The binder covers a largely helical surface of a plasmid stabilization protein from Alphaproteobacteria, where aliphatic and aromatic side chains lie among polar ones, including a glutamate and an arginine.

Target sequence: MTLVTWTETAIDDLQAHAAYIAQFNPYAASRIVRHLFTAGNSLATFPKSGKARSDGTRELAVVHPYILVYDIVEDEVRILRVWHGAQDRG

Starting antibody Fv: VH: QVQLVQSGAEVKKPGASVKVSCKAFGYTFTRYAIHWVRQAPGQGLEWVGWINTDSDETNYAQKFQGRVTMTRDTSISTAYMELSRLRSDDTAVYYCARGDWVSRSLDIWGQGTMVTVSS VL: DIQMTQSPSSVSASVGDRVTIACRASESVLYSLNWYQQRPGKAPQLLIYARKKLQSGVPSRFSGSGSGTDFTLTINSLQPEDFATYYCQQDFHDPSTFGGGTKLEIK

Here is the predicted structure of the unmutated complex.
């Protein structure tokens, strides 16, 4: 019902994380991308399951240490960024 | 130079098996998958499966499950695909291709091996 | 299994034309959509990976776009060597699947 889309920036974030992991384990890199995609698409069913942020976006932290940053506009969930949790604890 | 070199053409009868080899040159063999893709005469590309050359884990298309076996020998950087209980509709060119785990693309292809199954 | 639908199945065009080939996945494949060119009697060659990234050595007249389920390959200013069959492929969901191909013929 609710459409989930991934922005160019979110896709670039995924690819950057995968490239980093691939230096150590290329197969594991591909698996983490699939896990993040599955987690993001779960928002089609439960769009408000992520924690609300003060800027009107939401964050979903179900694939440690990665965080999906998204918003909800009309009938669409937009995945905006994929952060690494260590970068956010600053 | 990065390349994949396959074994020569095979002619088989129905019910037989065929084993095609794919030797890799110019790169670290265990860092990439080897995929097998076939193409019947005048037809499109059909994915057969992949092998993780490091772990030997395999993944086969359902259509081939039970008839295909993919193996590799890391000491000679060579992958193999064996297809058993051949039928006339297995007649095709069989390609091996190097699979990048991150991009999930097939960036280097072998020259292809024609397998002809006829009675 | 993910069905990959290419359209058109064939196209006739002239040197210098711009051609767009579409590929639709039955489920989202995110960005894991690749394009291959196959000249008659030759092995396929990778053109575009990750929906829009050009493989090394591929001319800039080729471009890819799209995400999720809908993807396109665009060839600007066709050259004689571009008349071939083009395949899309997803390898995000197991099993990996190819589109049925688009044959690009000279008009």
């Amino acid at each position: 019902m609710t459409l989930v889309t991934w922005t160019e920036t979110a896709i670039d974030d995924l690819q950057a994380h995968a490239a980093y992991i691939a230096q150590f384990n290329p197969y594991a890199a591909s698996r983490i991308v699939r896990h993040l995609f599955t987690a993001g698409n779960s928002l089609a069913t439960f769009p408000k399951s992520g924690k609300a942020r003060s800027d009107g976006t939401r964050e979903l932290a179900v694939v440690h240490p990665y965080i999906l940053v998204y918003d909800i506009v009309e009938d669409e969930v937009r995945i905006l960024r994929v952060w690494h949790g260590a970068q956010d604890r600053g | 130079q990065v390349q994949l070199v396959q074994s020569g053409a095979e002619v088989k009868k129905p019910g037989a098996s065929v084993k095609v080899s794919c030797k890799a040159f110019g790169y670290t063999f265990t860092r990439y998958a080897i995929h097998w893709v076939r193409q019947a005469p005048g037809q499109g590309l059909e994915w057969v499966g992949w092998i993780n050359t490091d772990s030997d884990e395999t993944n086969y298309a359902q259509k081939f499950q039970g008839r295909v076996t993919m193996t590799r020998d890391t000491s000679i950087s060579t992958a193999y695909m064996e297809l058993s209980r051949l039928r006339s509709d297995d007649t095709a060119v069989y390609y091996c291709a190097r699979g990048d785990w991150v991009s999930r693309s097939l960036d280097i292809w072998g020259q292809g091996t024609m397998v002809t199954v006829s009675s | 299994d993910i069905q990959m639908t290419q359209s058109p199945s064939s196209v006739s065009a002239s040197v210098g034309d711009r051609v767009t080939i579409a590929c639709r996945a039955s489920e989202s494949v995110l960005y894991s959509l690749n394009w291959y060119q196959q000249r008659p009697g030759k092995a396929p060659q990778l053109l575009i990976y990750a929906r829009k990234k050009l493989q090394s050595g591929v001319p800039s007249r080729f471009s890819g776009s799209g995400s999720g389920t809908d993807f396109t390959l665009t060839i600007n200013s066709l050259q004689p060597e571009d008349f071939a069959t083009y395949y899309c492929q997803q390898d995000f969901h197991d099993p990996s699947t190819f589109g049925g191909g688009t044959k690009l013929e000279i008009k």

HC and LC mark the binder's heavy and light chains, each numbered sequentially rather than by an antibody scheme; residues without a chain label belong to the target. Every structure and binding outcome here is a computed prediction, with no affinity measurement behind it. Each variant is made from, and compared with, the best design so far, called the template.

At the start, HC R31 and HC W101 lie against target P26, while LC L30 and LC Y31 cover a mostly nonpolar patch that includes W6, I11 and V33. LC R51 and LC K52 form salt bridges with E8. Around target R34 sit LC F92, LC D94 and HC R104.

What does HC S103Y, in CDR-H3, do to binding?

Prediction: Predicted binding is stronger. The serine has no consistent partner on the target, whereas tyrosine rests against Q15. Nearby, HC W101 gains contact with S30 and HC V102 with A18, suggesting that the larger side chain helps seat the loop. This variant becomes the template.

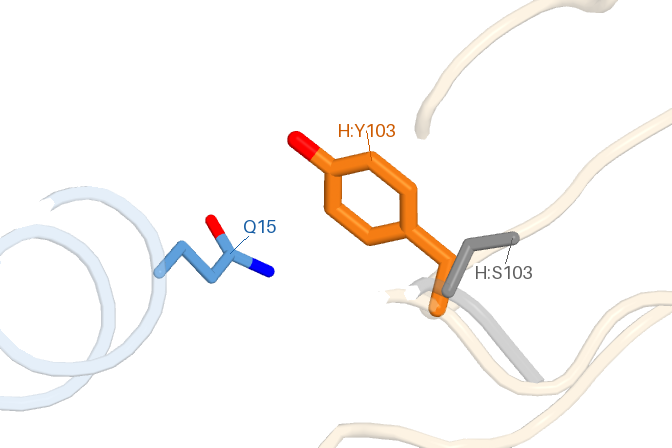
HC S103Y is shown with the old side chain in gray, the new one in orange and target Q15 in blue. These views use one predicted model apiece and draw its polar contacts as dashes; the description keeps to bonds found in a majority of the models.

How does LC Y31F, which removes a hydroxyl from CDR-L1, compare?

Prediction: It ranks about the same. Phenylalanine keeps the tyrosine's contacts with I11, Q15 and V33 and adds L14, so the hydroxyl appears dispensable. Other light-chain contacts form, but the salt bridge from LC D94 to R34 is lost. The template keeps tyrosine.

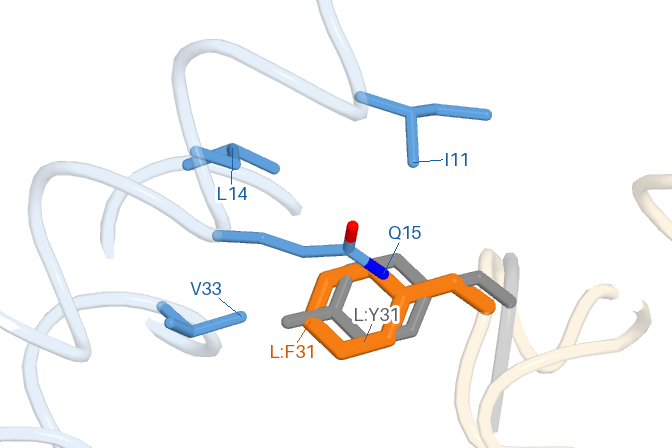
LC Y31F is shown with target I11, L14, Q15 and V33.

What happens when HC W50Y in CDR-H2 is paired with HC W101P in CDR-H3?

Prediction: The pair ranks far worse and is dropped. In the template, both tryptophans touch Y27, and HC W101 also covers P26 and S30. The variant cannot be placed reliably on the target, so its contacts are unknown. Proline may distort the loop, but neither replacement is tested alone.

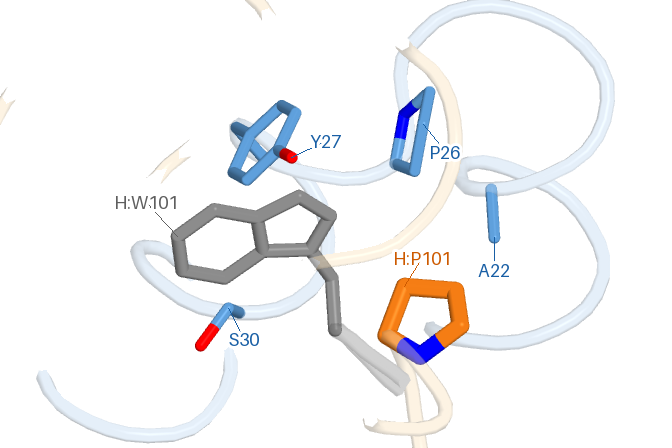
HC W101P is shown with target A22, P26, Y27 and S30.

How do HC V102I and HC R104E fare together in CDR-H3?

Prediction: Much weaker binding is predicted, and the template stands. HC V102 normally sits against A18, while HC R104 hydrogen-bonds to S30 close to the like charge of R34. Glutamate might seem a natural partner for R34, yet this variant has no dependable modelled arrangement. Either replacement, or both, could be responsible.

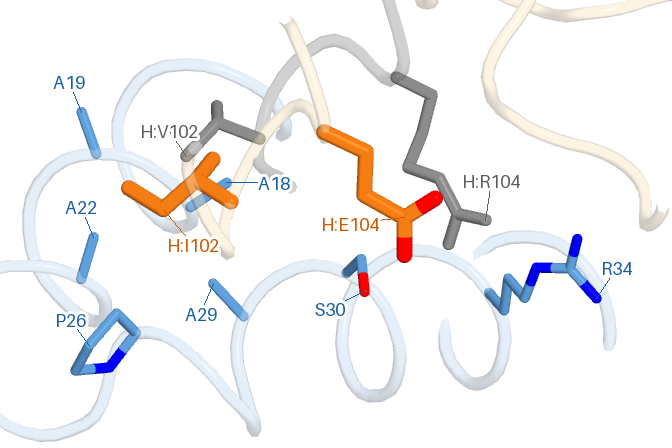
HC V102I and HC R104E are shown with target residues including A18, S30 and R34.

What follows from HC R104N alone?

Prediction: This variant ranks worse. Asparagine removes the positive charge beside R34, but it loses the arginine's hydrogen bond and only grazes S30 and R34. The LC D94 salt bridge also disappears. Relieving repulsion apparently does not make up for the lost contact, so the template keeps arginine.

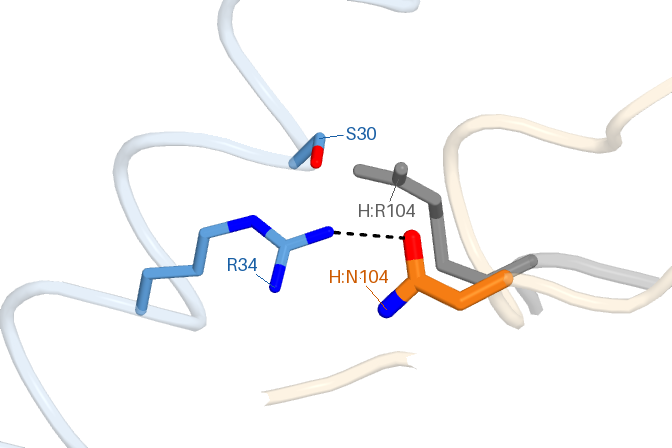
HC R104N is shown with target S30 and R34.

Where does LC Y31M, which puts a flexible side chain in place of a ring, rank?

Prediction: It comes out roughly level with the template and is not adopted. Methionine meets I11, Q15 and V33 as tyrosine does, suggesting that nonpolar bulk matters more here than aromaticity. LC L30 gains I11, while HC Y103 loses its packing against Q15 and LC F92 its packing against R34.

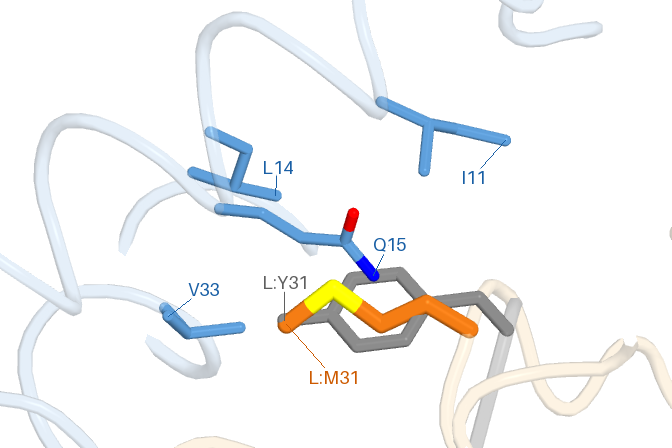
LC Y31M is shown with target I11, L14, Q15 and V33.

What is the effect of HC R31Y in CDR-H1?

Prediction: Predicted binding is far weaker, so arginine stays. It hydrogen-bonds to the backbone of A22 and lies against P26, whereas the tyrosine variant yields no trustworthy complex. A long, flexible donor probably reaches that backbone in a way a rigid ring cannot.

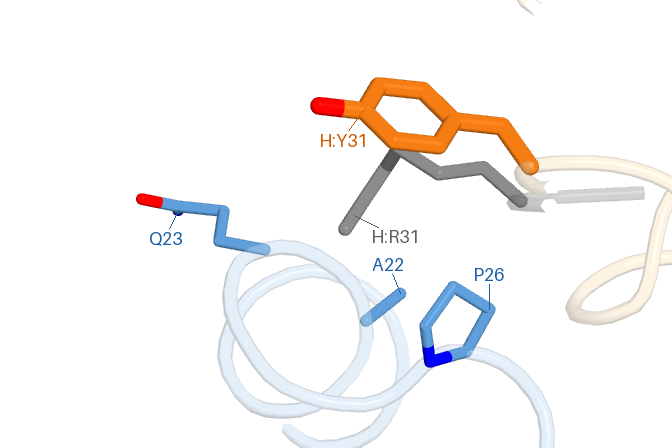
HC R31Y is shown with target A22, Q23 and P26.

How does a variant with HC E57T in CDR-H2 and HC V102W in CDR-H3 compare?

Prediction: It ranks far worse, and neither replacement is kept. The template has a hydrogen bond from HC E57 to Y27, and HC V102 against A18; the variant's placement is too uncertain to read. Tryptophan may be too large for the valine's space, though its effect cannot be separated from the loss of glutamate.

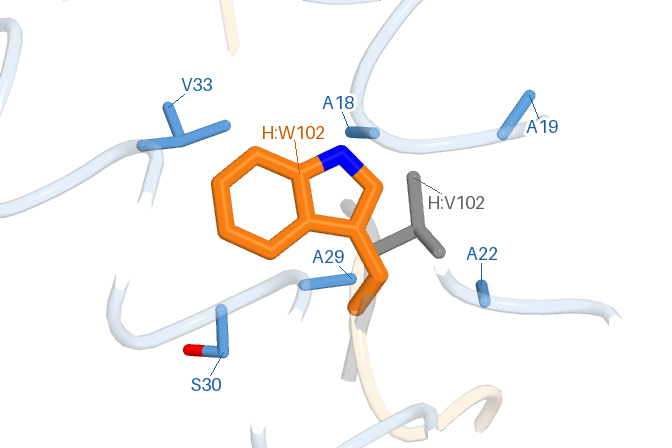
HC V102W is shown with target A18, A19, A22, A29, S30 and V33.

What comes of combining HC S55N in CDR-H2 with LC R51I in CDR-L2?

Prediction: The combination ranks better and becomes the template. HC N55 brushes Y27, where serine had no lasting contact, and LC I51 gives up the arginine's salt bridge to E8 without finding another partner. Elsewhere, LC L30 gains I11 and L14, while HC Y103 eases away from Q15. The added nonpolar packing may help, but the contacts do not clearly explain the gain, and neither replacement can be credited alone.

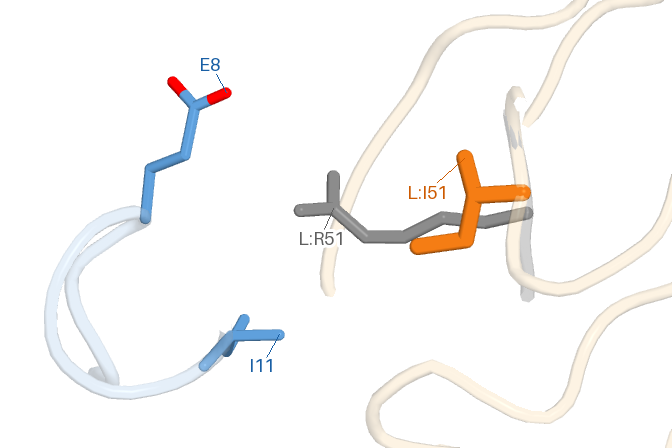
LC R51I is shown with target E8 and I11.

What does LC D91Y do in CDR-L3?

Prediction: Weaker binding is predicted, and aspartate is retained. The template has a backbone hydrogen bond between LC D91 and R34. Tyrosine makes no stable target contact, and LC L30 loses L14. Since the lost bond involves backbone, the bulky ring may act by shifting the loop.

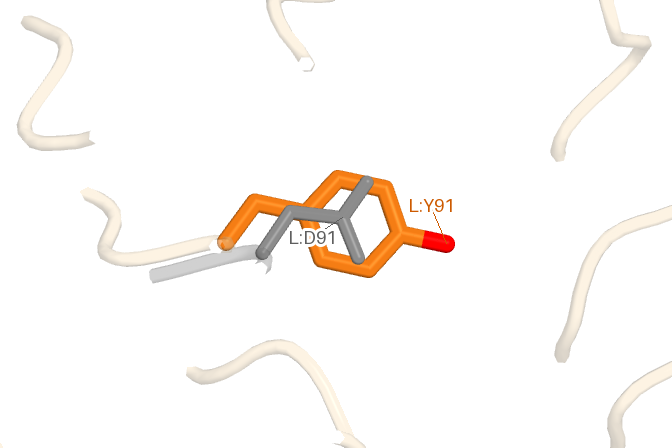
LC D91Y is shown with no target residue near enough to draw.

How does the design respond to two smaller side chains, HC E57D and HC Y103V?

Prediction: It ranks worse, leaving the template unchanged. Glutamate both hydrogen-bonds to Y27 and lies against it, while the shorter aspartate hardly reaches it. Valine loses the tyrosine's faint contact with Q15. HC W101 gains a backbone hydrogen bond to S30, but LC L30 loses L14. Reduced reach at either position could explain the result.

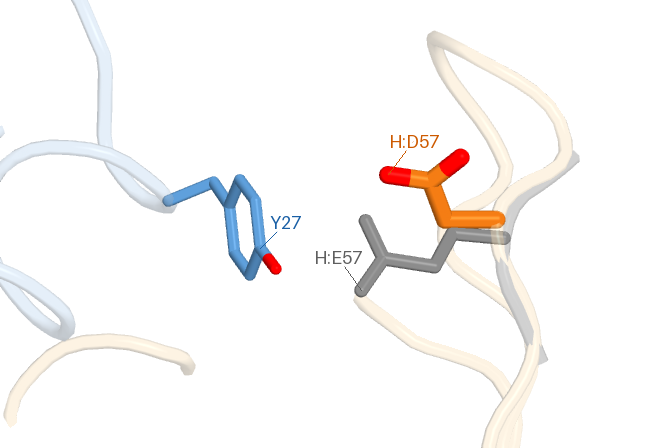
HC E57D is shown with target Y27.

What does LC Y31F do on the current template?

Prediction: Predicted binding is again essentially unchanged. Either ring covers I11, Q15 and V33, which supports the idea that the hydroxyl adds little. HC Y103 settles back against Q15, but the replacement is not carried forward.

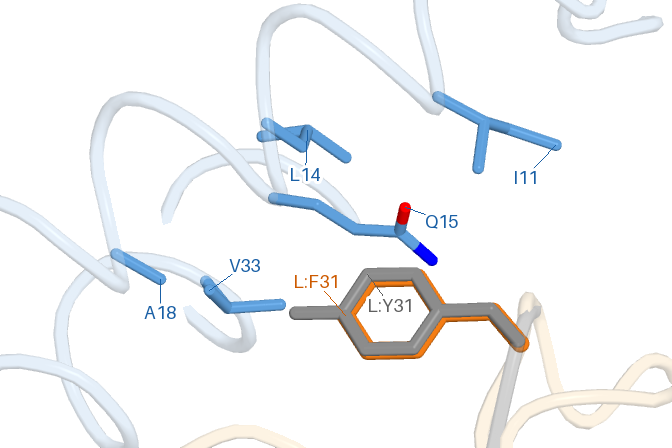
LC Y31F is shown with target I11, L14, Q15, A18 and V33.

Where does HC R104L rank when joined by LC K52P in CDR-L2?

Prediction: The variant ranks far worse and is set aside. Leucine only skims S30 and R34, where arginine made a hydrogen bond and a packing contact, respectively. Proline removes the remaining salt bridge to E8 and may also strain its loop. LC L30 loses L14 and LC Y31 loses V33. How the cost divides between the replacements is unknown.

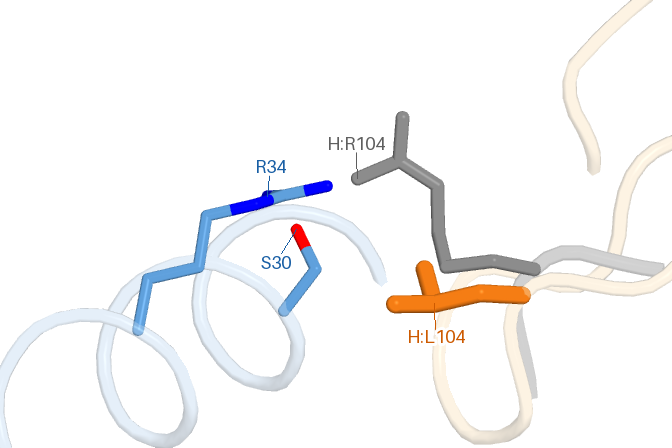
HC R104L is shown with target S30 and R34.

What happens with HC E57F, an aromatic replacement in CDR-H2?

Prediction: The ranking hardly moves, and glutamate stays. Phenylalanine makes only glancing contact with Y27, in place of the glutamate's hydrogen bond and packing. That bond therefore seems inessential, a reason not to blame HC position 57 alone for the earlier paired results.

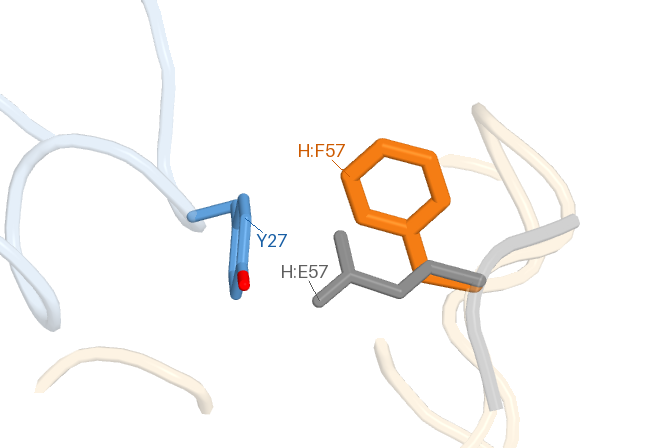
HC E57F is shown with target Y27.

What happens with HC R104F, an aromatic replacement in CDR-H3?

Prediction: Predicted binding is much stronger, and this variant becomes the template. Phenylalanine trades the hydrogen bond to S30 and the contact with R34 for packing against S30 and V33. HC V102 also gains A19, HC Y103 regains Q15 and LC S28 meets F37. Asparagine and leucine remove the like charge too, but make little contact, so the benefit probably depends on the ring filling this space.

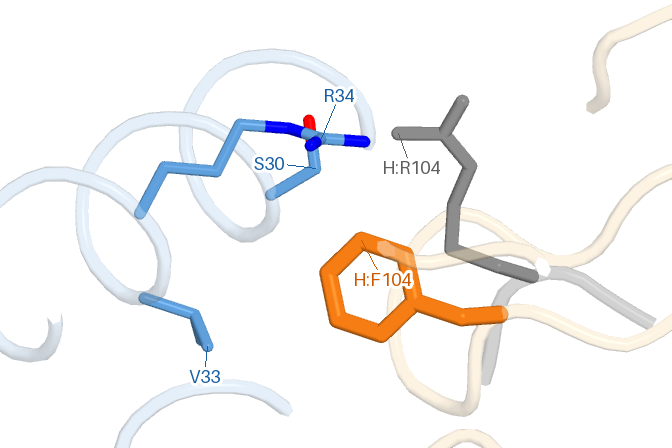
HC R104F is shown with target S30, V33 and R34.

How does HC W101N, a smaller and more polar residue in CDR-H3, compare?

Prediction: There is no clear change in rank, so the template keeps tryptophan. Asparagine still touches P26, Y27 and S30. Target Y27 gains backbone hydrogen bonds with HC Y32 and HC A33 and contact with HC N52, while losing its bond to HC E57. These adjustments may compensate for the missing ring.

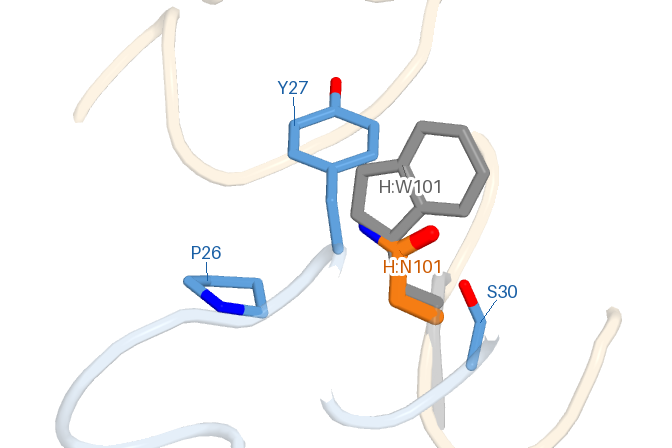
HC W101N is shown with target P26, Y27 and S30.

The best design overall carries HC S55N, HC S103Y, HC R104F and LC R51I. It ranks far better than the start, and its interface is modelled with confidence.

Final sequences: VH: QVQLVQSGAEVKKPGASVKVSCKAFGYTFTRYAIHWVRQAPGQGLEWVGWINTDNDETNYAQKFQGRVTMTRDTSISTAYMELSRLRSDDTAVYYCARGDWVYFSLDIWGQGTMVTVSS VL: DIQMTQSPSSVSASVGDRVTIACRASESVLYSLNWYQQRPGKAPQLLIYAIKKLQSGVPSRFSGSGSGTDFTLTINSLQPEDFATYYCQQDFHDPSTFGGGTKLEIK

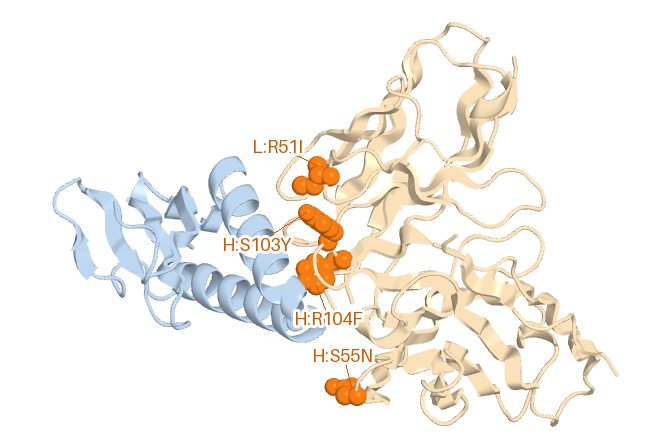
The final complex is shown with the target in pale blue, the binder in pale orange and the side chains that differ from the start as orange spheres.

Against this target, the predictions favor broad nonpolar packing with a few polar anchors. In CDR-H3, they prefer phenylalanine at HC 104 against S30 and V33, and tyrosine over serine at HC 103 beside Q15, with the compact HC V102 over A18 and A19. They also favor keeping arginine at HC 31, where it bonds to the backbone of A22 and Q23.

On the light chain, LC L30, LC Y31 and LC F92 cover the patch formed by W6, I11, L14, V33 and F37, while LC K52 pairs with E8. There is some latitude: LC 31 accepts tyrosine, phenylalanine or methionine, HC 57 glutamate or phenylalanine, and HC 101 tryptophan or asparagine.

The predictions disfavor tyrosine at HC 31 or LC 91 and asparagine at HC 104. Proline at HC 101 or LC 52, larger side chains at HC 102, and glutamate or leucine at HC 104 also warrant caution, although that evidence comes only from paired replacements.